# A nanobody against a DUF2188 domain: the interface, residue by residue

The target is a DUF2188 domain-containing protein from Pseudomonadaceae.

Target sequence: MDKYHVNPTPMGWELTDQQSQETVLRTLTKDEMFTGLDSLMEGKTASVEVYDRHGTLEEERPYPGSSHPVSTR

Starting design, a nanobody: QVQLVETGGGLVQAGGSLRLSCAASGRSISSYIIAWFRQAPGTEREFVALIIPAGATLYADSVKGRFVISRDNDKNMAYLQMNSLKSEDTAIYYCGAAKTVWLGGSIFDDDFDYWGQGTQVTVSS

Predicted starting complex, target first:
């Protein structure tokens, strides 16, 4: 199963492949990241973990499937 | 340094299919995002499809469901299978390579570090 992280950056957002540790996509906004991510992961089996600006896991998005918000701590 | 060469272009009737190849040399493309862009006379170079190292793909709306991008890292190749071709698909097709791309409303050629020379695809009505 492919695993990715979505993290905020000073310039926007980045998607990082967890196996290679390489950044694949960058966007200016979170909405653009999720639009691109949904298109990119169409038809694939993957897990995407979304982090907030404090480094806390905010959401888990399985593909295929629906997102699973994680309770804020 | 990466050199890219496109092949497989040609003349095809509307409704037909064509497969483009992008051969890379100089360095393995296994860690690169590979994309196809196209340019018709009098227009800007337009995004068609991309494939990331892990194999996930992204398509322009105009080609989604008709075109399939793929890669063979062992052969240092990428491919674009074009099905159900239309006259508006007529263009010079370019492959490009990048480490990372910026997504916005569109994907622009500015992010790509290496380009091939292009191959002409002509779809007759």
């Amino acid at each position: 199963m492919d695993k990715y992280h979505v993290n905020p950056t000073p310039m926007g957002w980045e998607l990082t492949d967890q196996q290679s540790q390489e950044t694949v996509l960058r966007t200016l906004t979170k909405d653009e990241m999720f639009t691109g991510l949904d298109s990119l992961m169409e038809g694939k089996t993957a897990s995407v973990e979304v982090y907030d600006r404090h480094g806390t896991l905010e959401e888990e998005r399985p593909y295929p499937g629906s997102s699973h918000p994680v309770s804020t701590r | 340094q990466v050199q890219l060469v496109e092949t497989g272009g040609g003349l095809v009737q509307a409704g037909g299919s064509l497969r483009l190849s992008c051969a890379a040399s100089g360095r393995s493309i296994s860690s690169y995002i590979i994309a196809w862009f196209r340019q018709a006379p009098g227009t800007e170079r337009e995004f068609v499809a991309l494939i990331i190292p892990a194999g996930a793909t992204l398509y322009a709306d105009s080609v989604k469901g008709r075109f399939v991008i793929s890669r063979d890292n062992d052969k240092n190749m990428a491919y674009l299978q074009m099905n159900s071709l239309k006259s508006e698909d007529t263009a010079i097709y370019y492959c490009g390579a990048a480490k990372t791309v910026w997504l916005g409303g569109s994907i622009f050629d500015d992010d790509f570090d290496y380009w091939g020379q292009g191959t002409q695809v002509t779809v007759s009505s």

Binding and structures here are all computed by a structure prediction model; no assay has measured any of them. Residues are numbered sequentially along each chain as shown.

## The second loop, facing the target helix

The Leu58→Glu variant is predicted to show weaker binding than the best design so far, which at this point is the starting design. Leu58 sits at the end of the binder's second loop (CDR2), where it rests against the target's Ser39, on a helix. With glutamate there, the model no longer settles on a dependable placement of the binder, so no new contacts can be read. A likely reason is that glutamate puts a negative charge where a nonpolar side chain had been lying against the helix. The starting design is kept, with Leu58 in place.

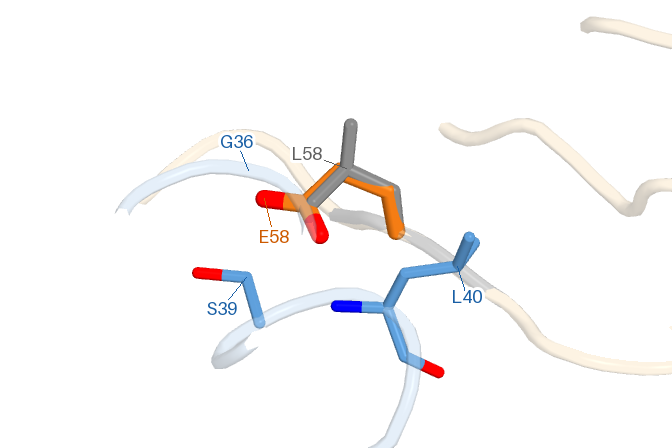
Leu58→Glu laid onto the earlier design's pose, with the old side chain in gray, the new one in orange and the target's Gly36, Ser39 and Leu40 in blue. The close-ups each come from a single predicted structure, whose polar contacts are dashed; the text goes by what most predictions agree on, which may be fewer bonds.

Set against the best design so far, the Leu50→Ser variant is predicted to be a weaker binder of the target. Leu50 lies at the start of the same binder loop and makes only a light contact with the target's Leu40. Serine leaves the model without a trustworthy arrangement of the two proteins. Serine is smaller and polar, so it probably suits a leucine neighbor less well than leucine does, although so slight a contact does not obviously account for the whole loss. Leu50 stays.

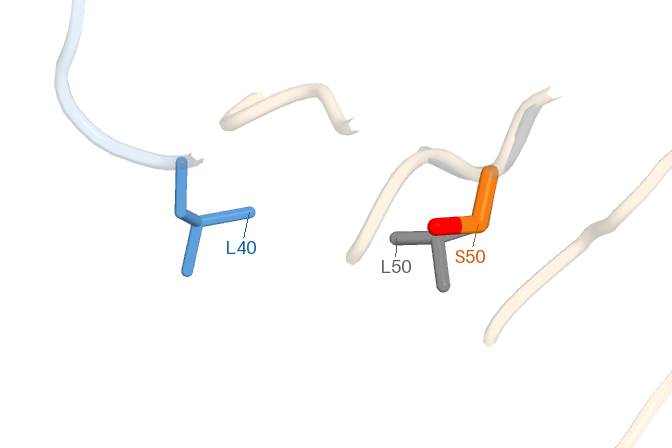
Leu50→Ser laid onto the earlier design's pose, beside the target's Leu40.

## The third loop, along the target strand

With Thr100→His, the association of this binder with the target seems to deteriorate, according to the prediction. Thr100 belongs to the binder's third loop (CDR3), which runs beside a target strand. Its side chain hydrogen-bonds to the backbone of the target's Thr23 and also lies against Thr23 and Arg26. In the histidine variant the binding mode becomes uncertain, and none of these contacts can be relied on. Histidine is considerably larger than threonine, and the space beside the strand may not admit it. The starting design is still the one carried forward.

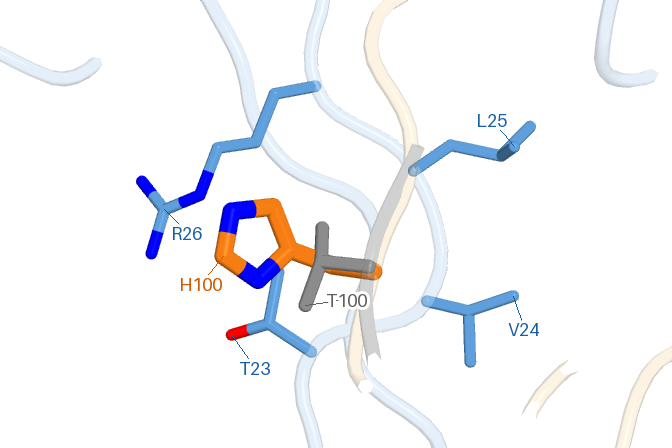
Thr100→His near the target's Thr23, Val24, Leu25 and Arg26.

Were the binder to take on Trp102→Val, the expected result would be a loss of binding. Trp102, also in the third loop, spreads over four target residues: Met11, Arg26, Thr27 and Leu28. Once valine replaces it, the model offers no reliable interface to compare. Valine is much shorter and cannot cover the same stretch of target, which may contribute to the loss, but without a dependable structure the cause remains open. Trp102 is retained.

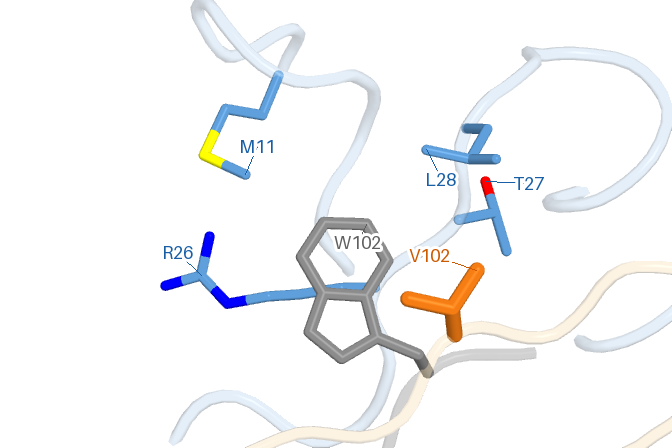
Trp102→Val near the target's Met11, Arg26, Thr27 and Leu28.

## The second loop, from Ala54 to Thr57

Versus the best design so far, the Ala54→Tyr variant is probably the weaker binder. Ala54 is near the tip of the binder's second loop, in glancing contact with the target's Asp2, Tyr4 and Asp17. Tyrosine brings a far larger side chain to this spot, and the predicted complex loses its definition. The rigid aromatic ring may be hard to fit here, and it carries no positive charge to pair with the two aspartates. Ala54 remains for now.

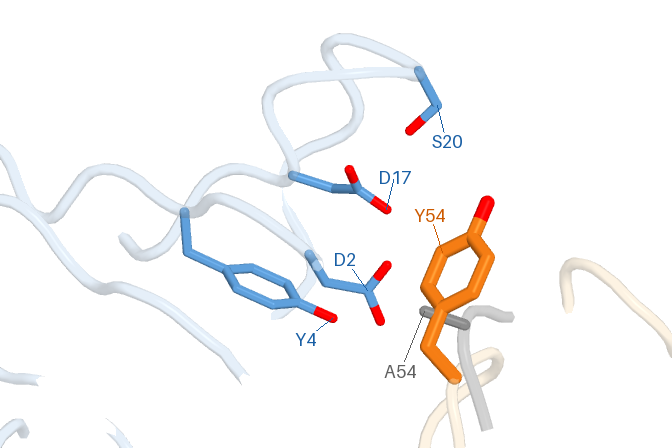
Ala54→Tyr near the target's Asp2, Tyr4, Asp17 and Ser20.

The Thr57→Trp variant is expected to show weaker binding than the best design so far. Thr57 is further along the same loop and lightly meets the target's Ser39 and Leu40. The tryptophan variant yields no arrangement that the model supports with any assurance. Tryptophan is the bulkiest of the natural side chains, and it may simply be too large for the gap that threonine occupies between binder and helix. The design continues with Thr57.

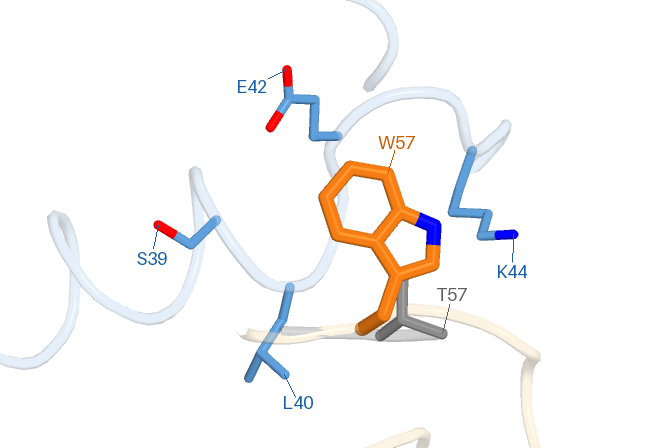
Thr57→Trp near the target's Ser39, Leu40, Glu42 and Lys44.

## The third loop, at Leu103 and Lys99

Set against the best design so far, the Leu103→Val variant is predicted to be an equivalent binder of the target. Leu103 is in the binder's third loop, where its backbone pairs with that of the target's Arg26 while its side chain lies against Thr27 and Gly36. Valine keeps the backbone pairing and rests on the target's Leu25 instead. Elsewhere, the binder's Leu58 gains a contact with the target's Leu40. Valine is smaller but still nonpolar, which probably explains why the exchange is tolerated. As it brings no gain, the replacement is not adopted and Leu103 stays.

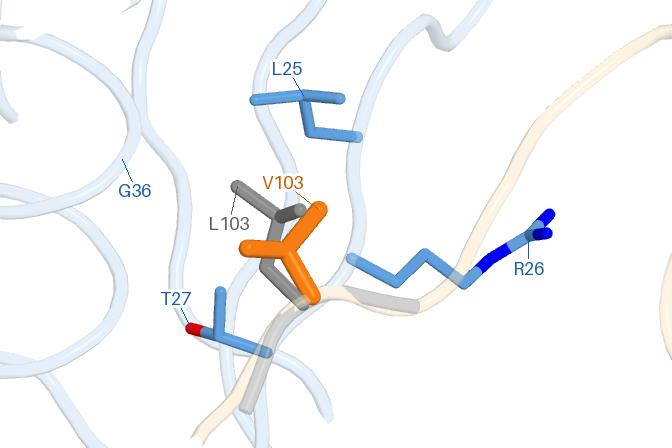
Leu103→Val near the target's Leu25, Arg26, Thr27 and Gly36.

With Lys99→Tyr, the association of this binder with the target seems, by the model's estimate, to deteriorate. Lys99 stands early in the third loop and makes slight contact with the target's Glu22 and Thr23. After the change to tyrosine, the model cannot place the binder with any certainty. The replacement removes a positive charge from the neighborhood of a glutamate, and that is a plausible part of the loss. Lys99 is kept.

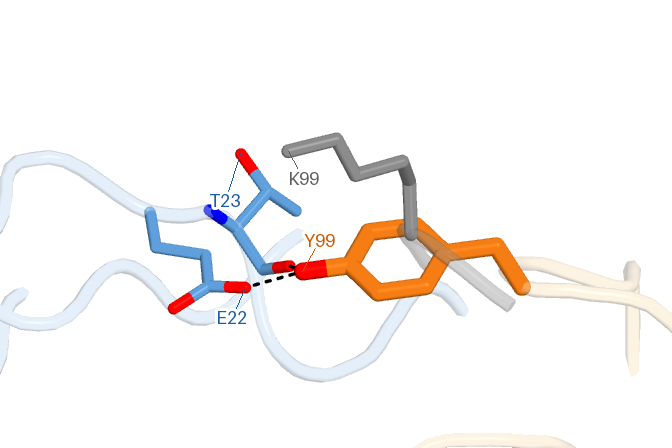
Lys99→Tyr near the target's Glu22 and Thr23.

## The tip of the second loop

Were the binder to take on Ala54→Lys, the expected result would be a large improvement in binding. This is the loop-tip position where alanine only grazes the target's Asp2, Tyr4 and Asp17. Lysine lies against Asp2 and Asp17, forms a salt bridge with Asp17 and hydrogen-bonds to Gln19. In addition, the binder's Thr100 now touches the target's Val24. The most likely reason for the gain is charge: a long, flexible, positive side chain meets a negatively charged patch of the target. Lys54 is adopted, and this variant becomes the best design so far.

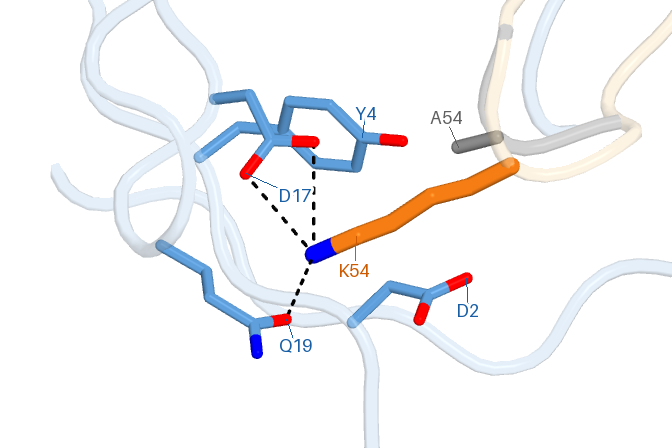
Ala54→Lys near the target's Asp2, Tyr4, Asp17 and Gln19.

Versus the best design so far, the Gly55→Asp variant is probably the stronger binder. Residue 55 is next to the new lysine in the binder's second loop, and both glycine and aspartate meet the target's Lys44 only lightly. The clearer changes are elsewhere: the backbone of the binder's Lys54 now hydrogen-bonds to the target's Lys44, and the binder's Leu103 comes to rest on the target's Leu25. Aspartate is negative and Lys44 positive, so attraction between them may help, although the model shows no salt bridge. Asp55 joins Lys54 in the design carried forward.

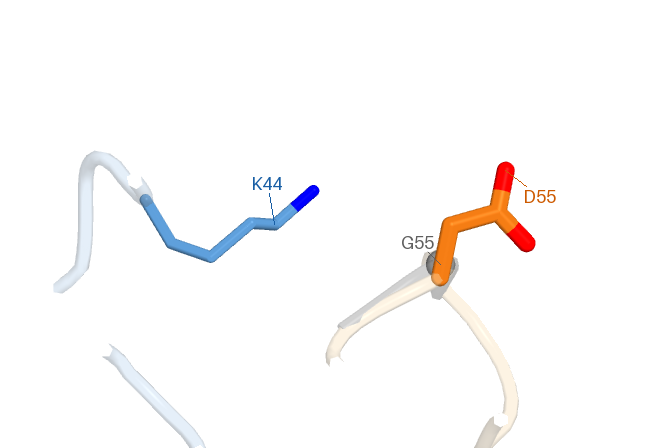
Gly55→Asp near the target's Lys44.

The Ala56→Gly variant is predicted to show stronger binding than the best design so far. Ala56 follows directly in the binder's loop and lies against the target's Leu40 and Lys44. Glycine, with no side chain beyond a hydrogen, leaves only a faint contact with both. Other contacts vanish too: the binder's Leu58 comes away from the target's Ser39, and the binder's Leu103 from the target's Leu25. The contacts therefore do not explain the gain; perhaps the smaller residue relieves some crowding. Gly56 is adopted alongside Lys54 and Asp55.

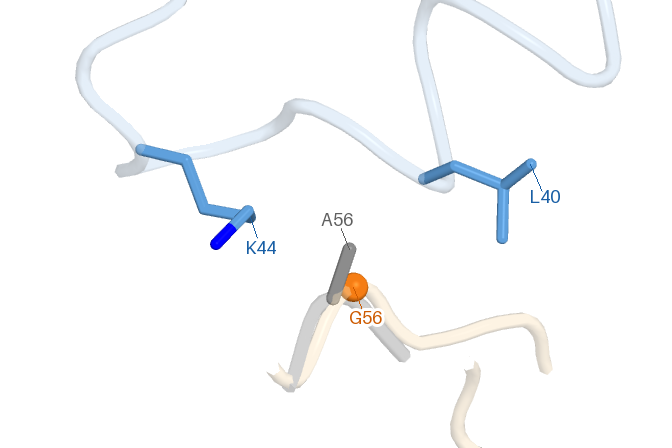
Ala56→Gly near the target's Leu40 and Lys44.

Set against the best design so far, the Pro53→Arg variant is predicted to be a much weaker binder of the target. Pro53 is just before Lys54 in the binder and brushes the target's Tyr4 and Val24. Arginine makes a salt bridge with the target's Glu22, and the binder's Lys54 gains one with the target's Asp2. Against this, the binder's Ile52 loses its contact with the target's Leu40, the backbone of Lys54 loses its hydrogen bond to the target's Lys44, and the binder's Asp55, though now lying against Lys44, also sits close to the like-charged Asp2. These costs may outweigh the new charge pairs. Pro53 stays.

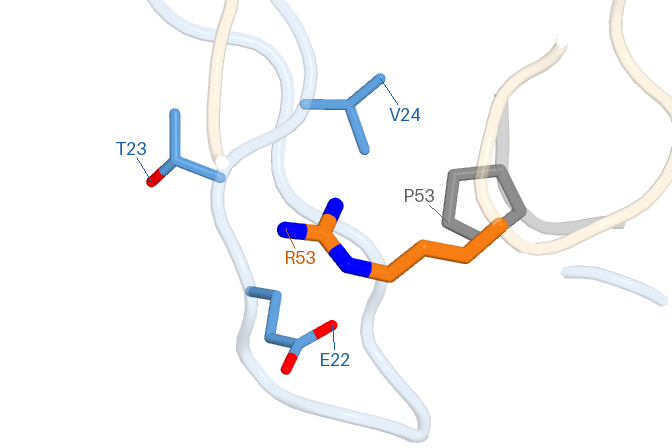
Pro53→Arg near the target's Glu22, Thr23 and Val24.

With Thr57→Pro, the association of this binder with the target seems to deteriorate badly, at least as modelled. In the best design so far, the backbone of Thr57 hydrogen-bonds to the target's Ser39. Proline leaves the model with no binding arrangement it can stand behind, so the fate of that bond cannot be read directly. Proline restricts the backbone more than threonine does, which may disturb a contact that the backbone itself makes. Thr57 is kept.

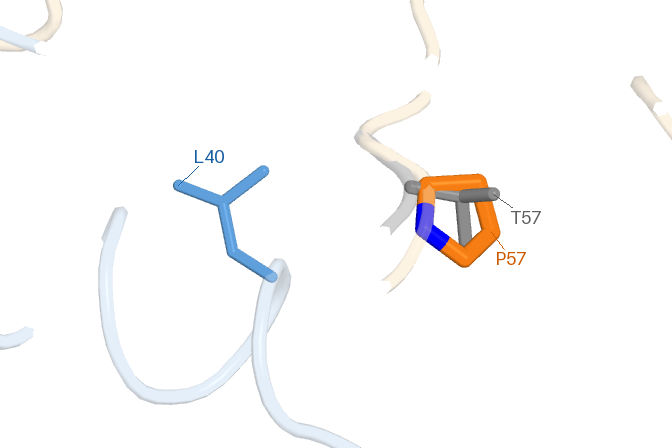
Thr57→Pro laid onto the earlier design's pose, beside the target's Leu40.

## The third loop, at Trp102 and Leu103

Were the binder to take on Trp102→Gln, the expected result would be no change in binding. Trp102 still covers the target's Met11, Arg26, Thr27 and Leu28 in the best design so far. Glutamine gives up most of that and keeps only light contact with Arg26 and Leu28. The contacts alone would suggest a loss, so they do not explain the result; glutamine is longer than valine and polar, which may suit the surroundings of an arginine. The replacement brings no advantage, and Trp102 remains.

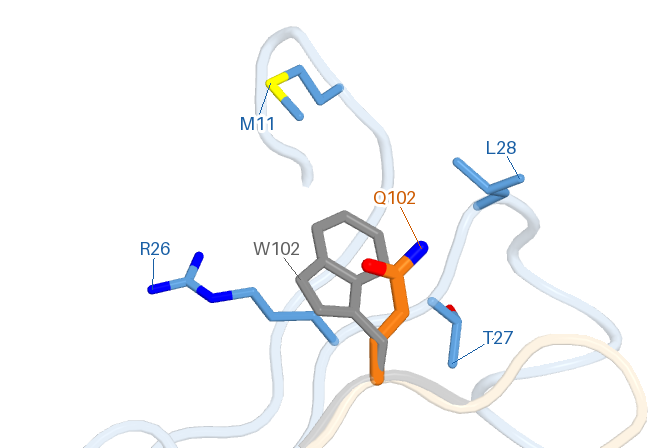
Trp102→Gln near the target's Met11, Arg26, Thr27 and Leu28.

Versus the best design so far, the Leu103→Asn variant is probably the weaker binder. The backbone pairing between residue 103 of the binder and the target's Arg26 is present before and after, so that bond is not what separates the two. What changes is the side chain, from nonpolar to polar. Asparagine probably fits less well near the target's Leu25, a reading consistent with valine being tolerated at the same position. Leu103 is retained.

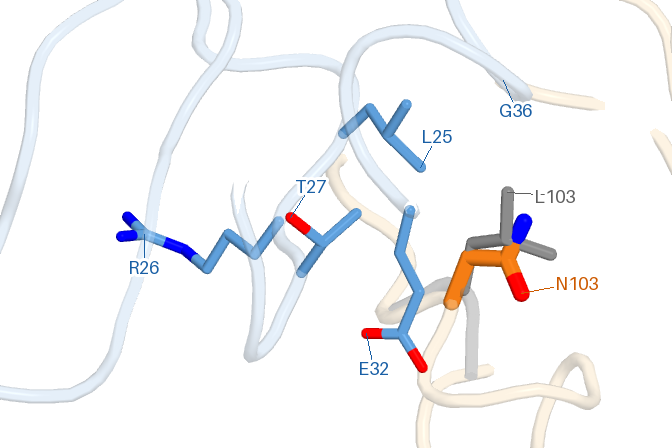
Leu103→Asn near the target's Leu25, Arg26, Thr27, Glu32 and Gly36.

## The second loop, at Gly56

The Gly56→Val variant is expected to show far weaker binding than the best design so far. Gly56 has only faint contact with the target's Leu40 and Lys44. Valine adds a branched side chain at this point, and the model can no longer dock the binder in a way it trusts. Valine is larger than both glycine and alanine, so crowding against the target is a reasonable inference. Gly56 stays.

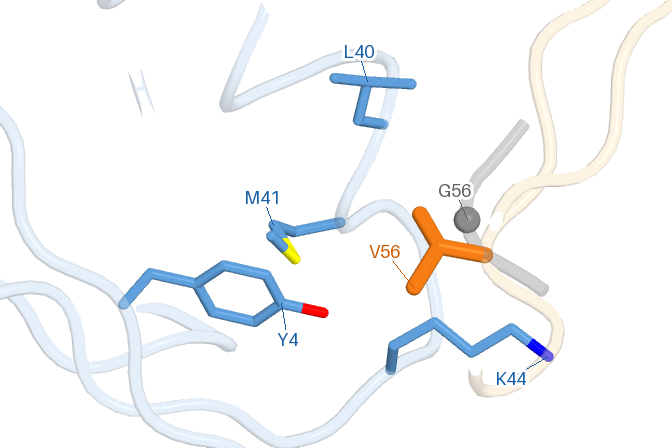
Gly56→Val near the target's Tyr4, Leu40, Met41 and Lys44.

## The resulting design

The best design overall carries Ala54→Lys, Gly55→Asp and Ala56→Gly together, and it is predicted to bind far more strongly than the starting design.

Final design: QVQLVETGGGLVQAGGSLRLSCAASGRSISSYIIAWFRQAPGTEREFVALIIPKDGTLYADSVKGRFVISRDNDKNMAYLQMNSLKSEDTAIYYCGAAKTVWLGGSIFDDDFDYWGQGTQVTVSS

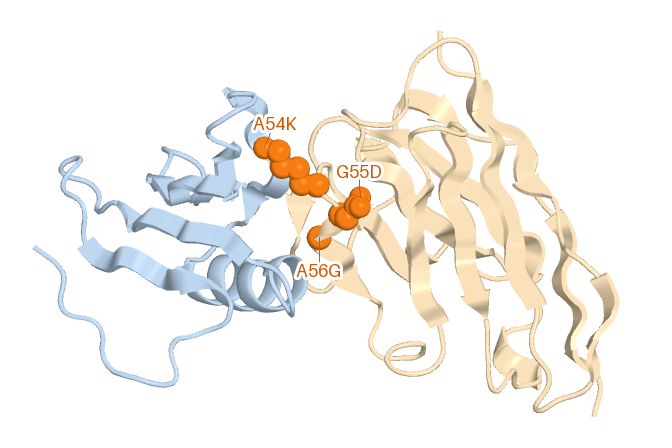
The whole final complex, with the target in pale blue, the binder in pale orange and the side chains that differ from the start as orange spheres.

## What this target wants from a binder

The predictions favor a binder whose second loop answers the target's charges and whose third loop runs along its strand. At the tip of the second loop, position 54 calls for a long, positive side chain facing the target's Asp2 and Asp17: lysine brings a large predicted gain there, while tyrosine brings a predicted loss. Position 55 favors aspartate near the target's Lys44, though the benefit may come partly from shifts nearby. Position 56 favors the smallest residue, since glycine is predicted to do better than alanine and valine far worse than glycine.

Around that tip, the predictions favor restraint. Pro53 is best left alone, because even an arginine that finds a salt bridge is predicted to cost much more than it brings. Thr57 is predicted to tolerate neither a very bulky residue nor proline. Leu58 and Leu50 are better kept nonpolar than exchanged for glutamate and serine respectively, though each was tested with only one replacement.

In the third loop, the predictions favor a positive residue at position 99, where the final model pairs Lys99 with the target's Glu22, and a small threonine at 100, whose side chain reaches the backbone of the target's Thr23. Val101, never varied, pairs through its backbone with the target's Val24 and Arg26. Position 103 favors a nonpolar side chain, with leucine and valine about equal and asparagine worse. Position 102 is less settled: tryptophan makes the broadest contact, valine is predicted to weaken binding and glutamine to preserve it, but those two were tested in different versions of the binder, so the aromatic ring cannot be called essential.

What to avoid, on these predictions, is bulk at positions 56, 57 and 100, negative charge at 58, and the assumption that one more salt bridge must help.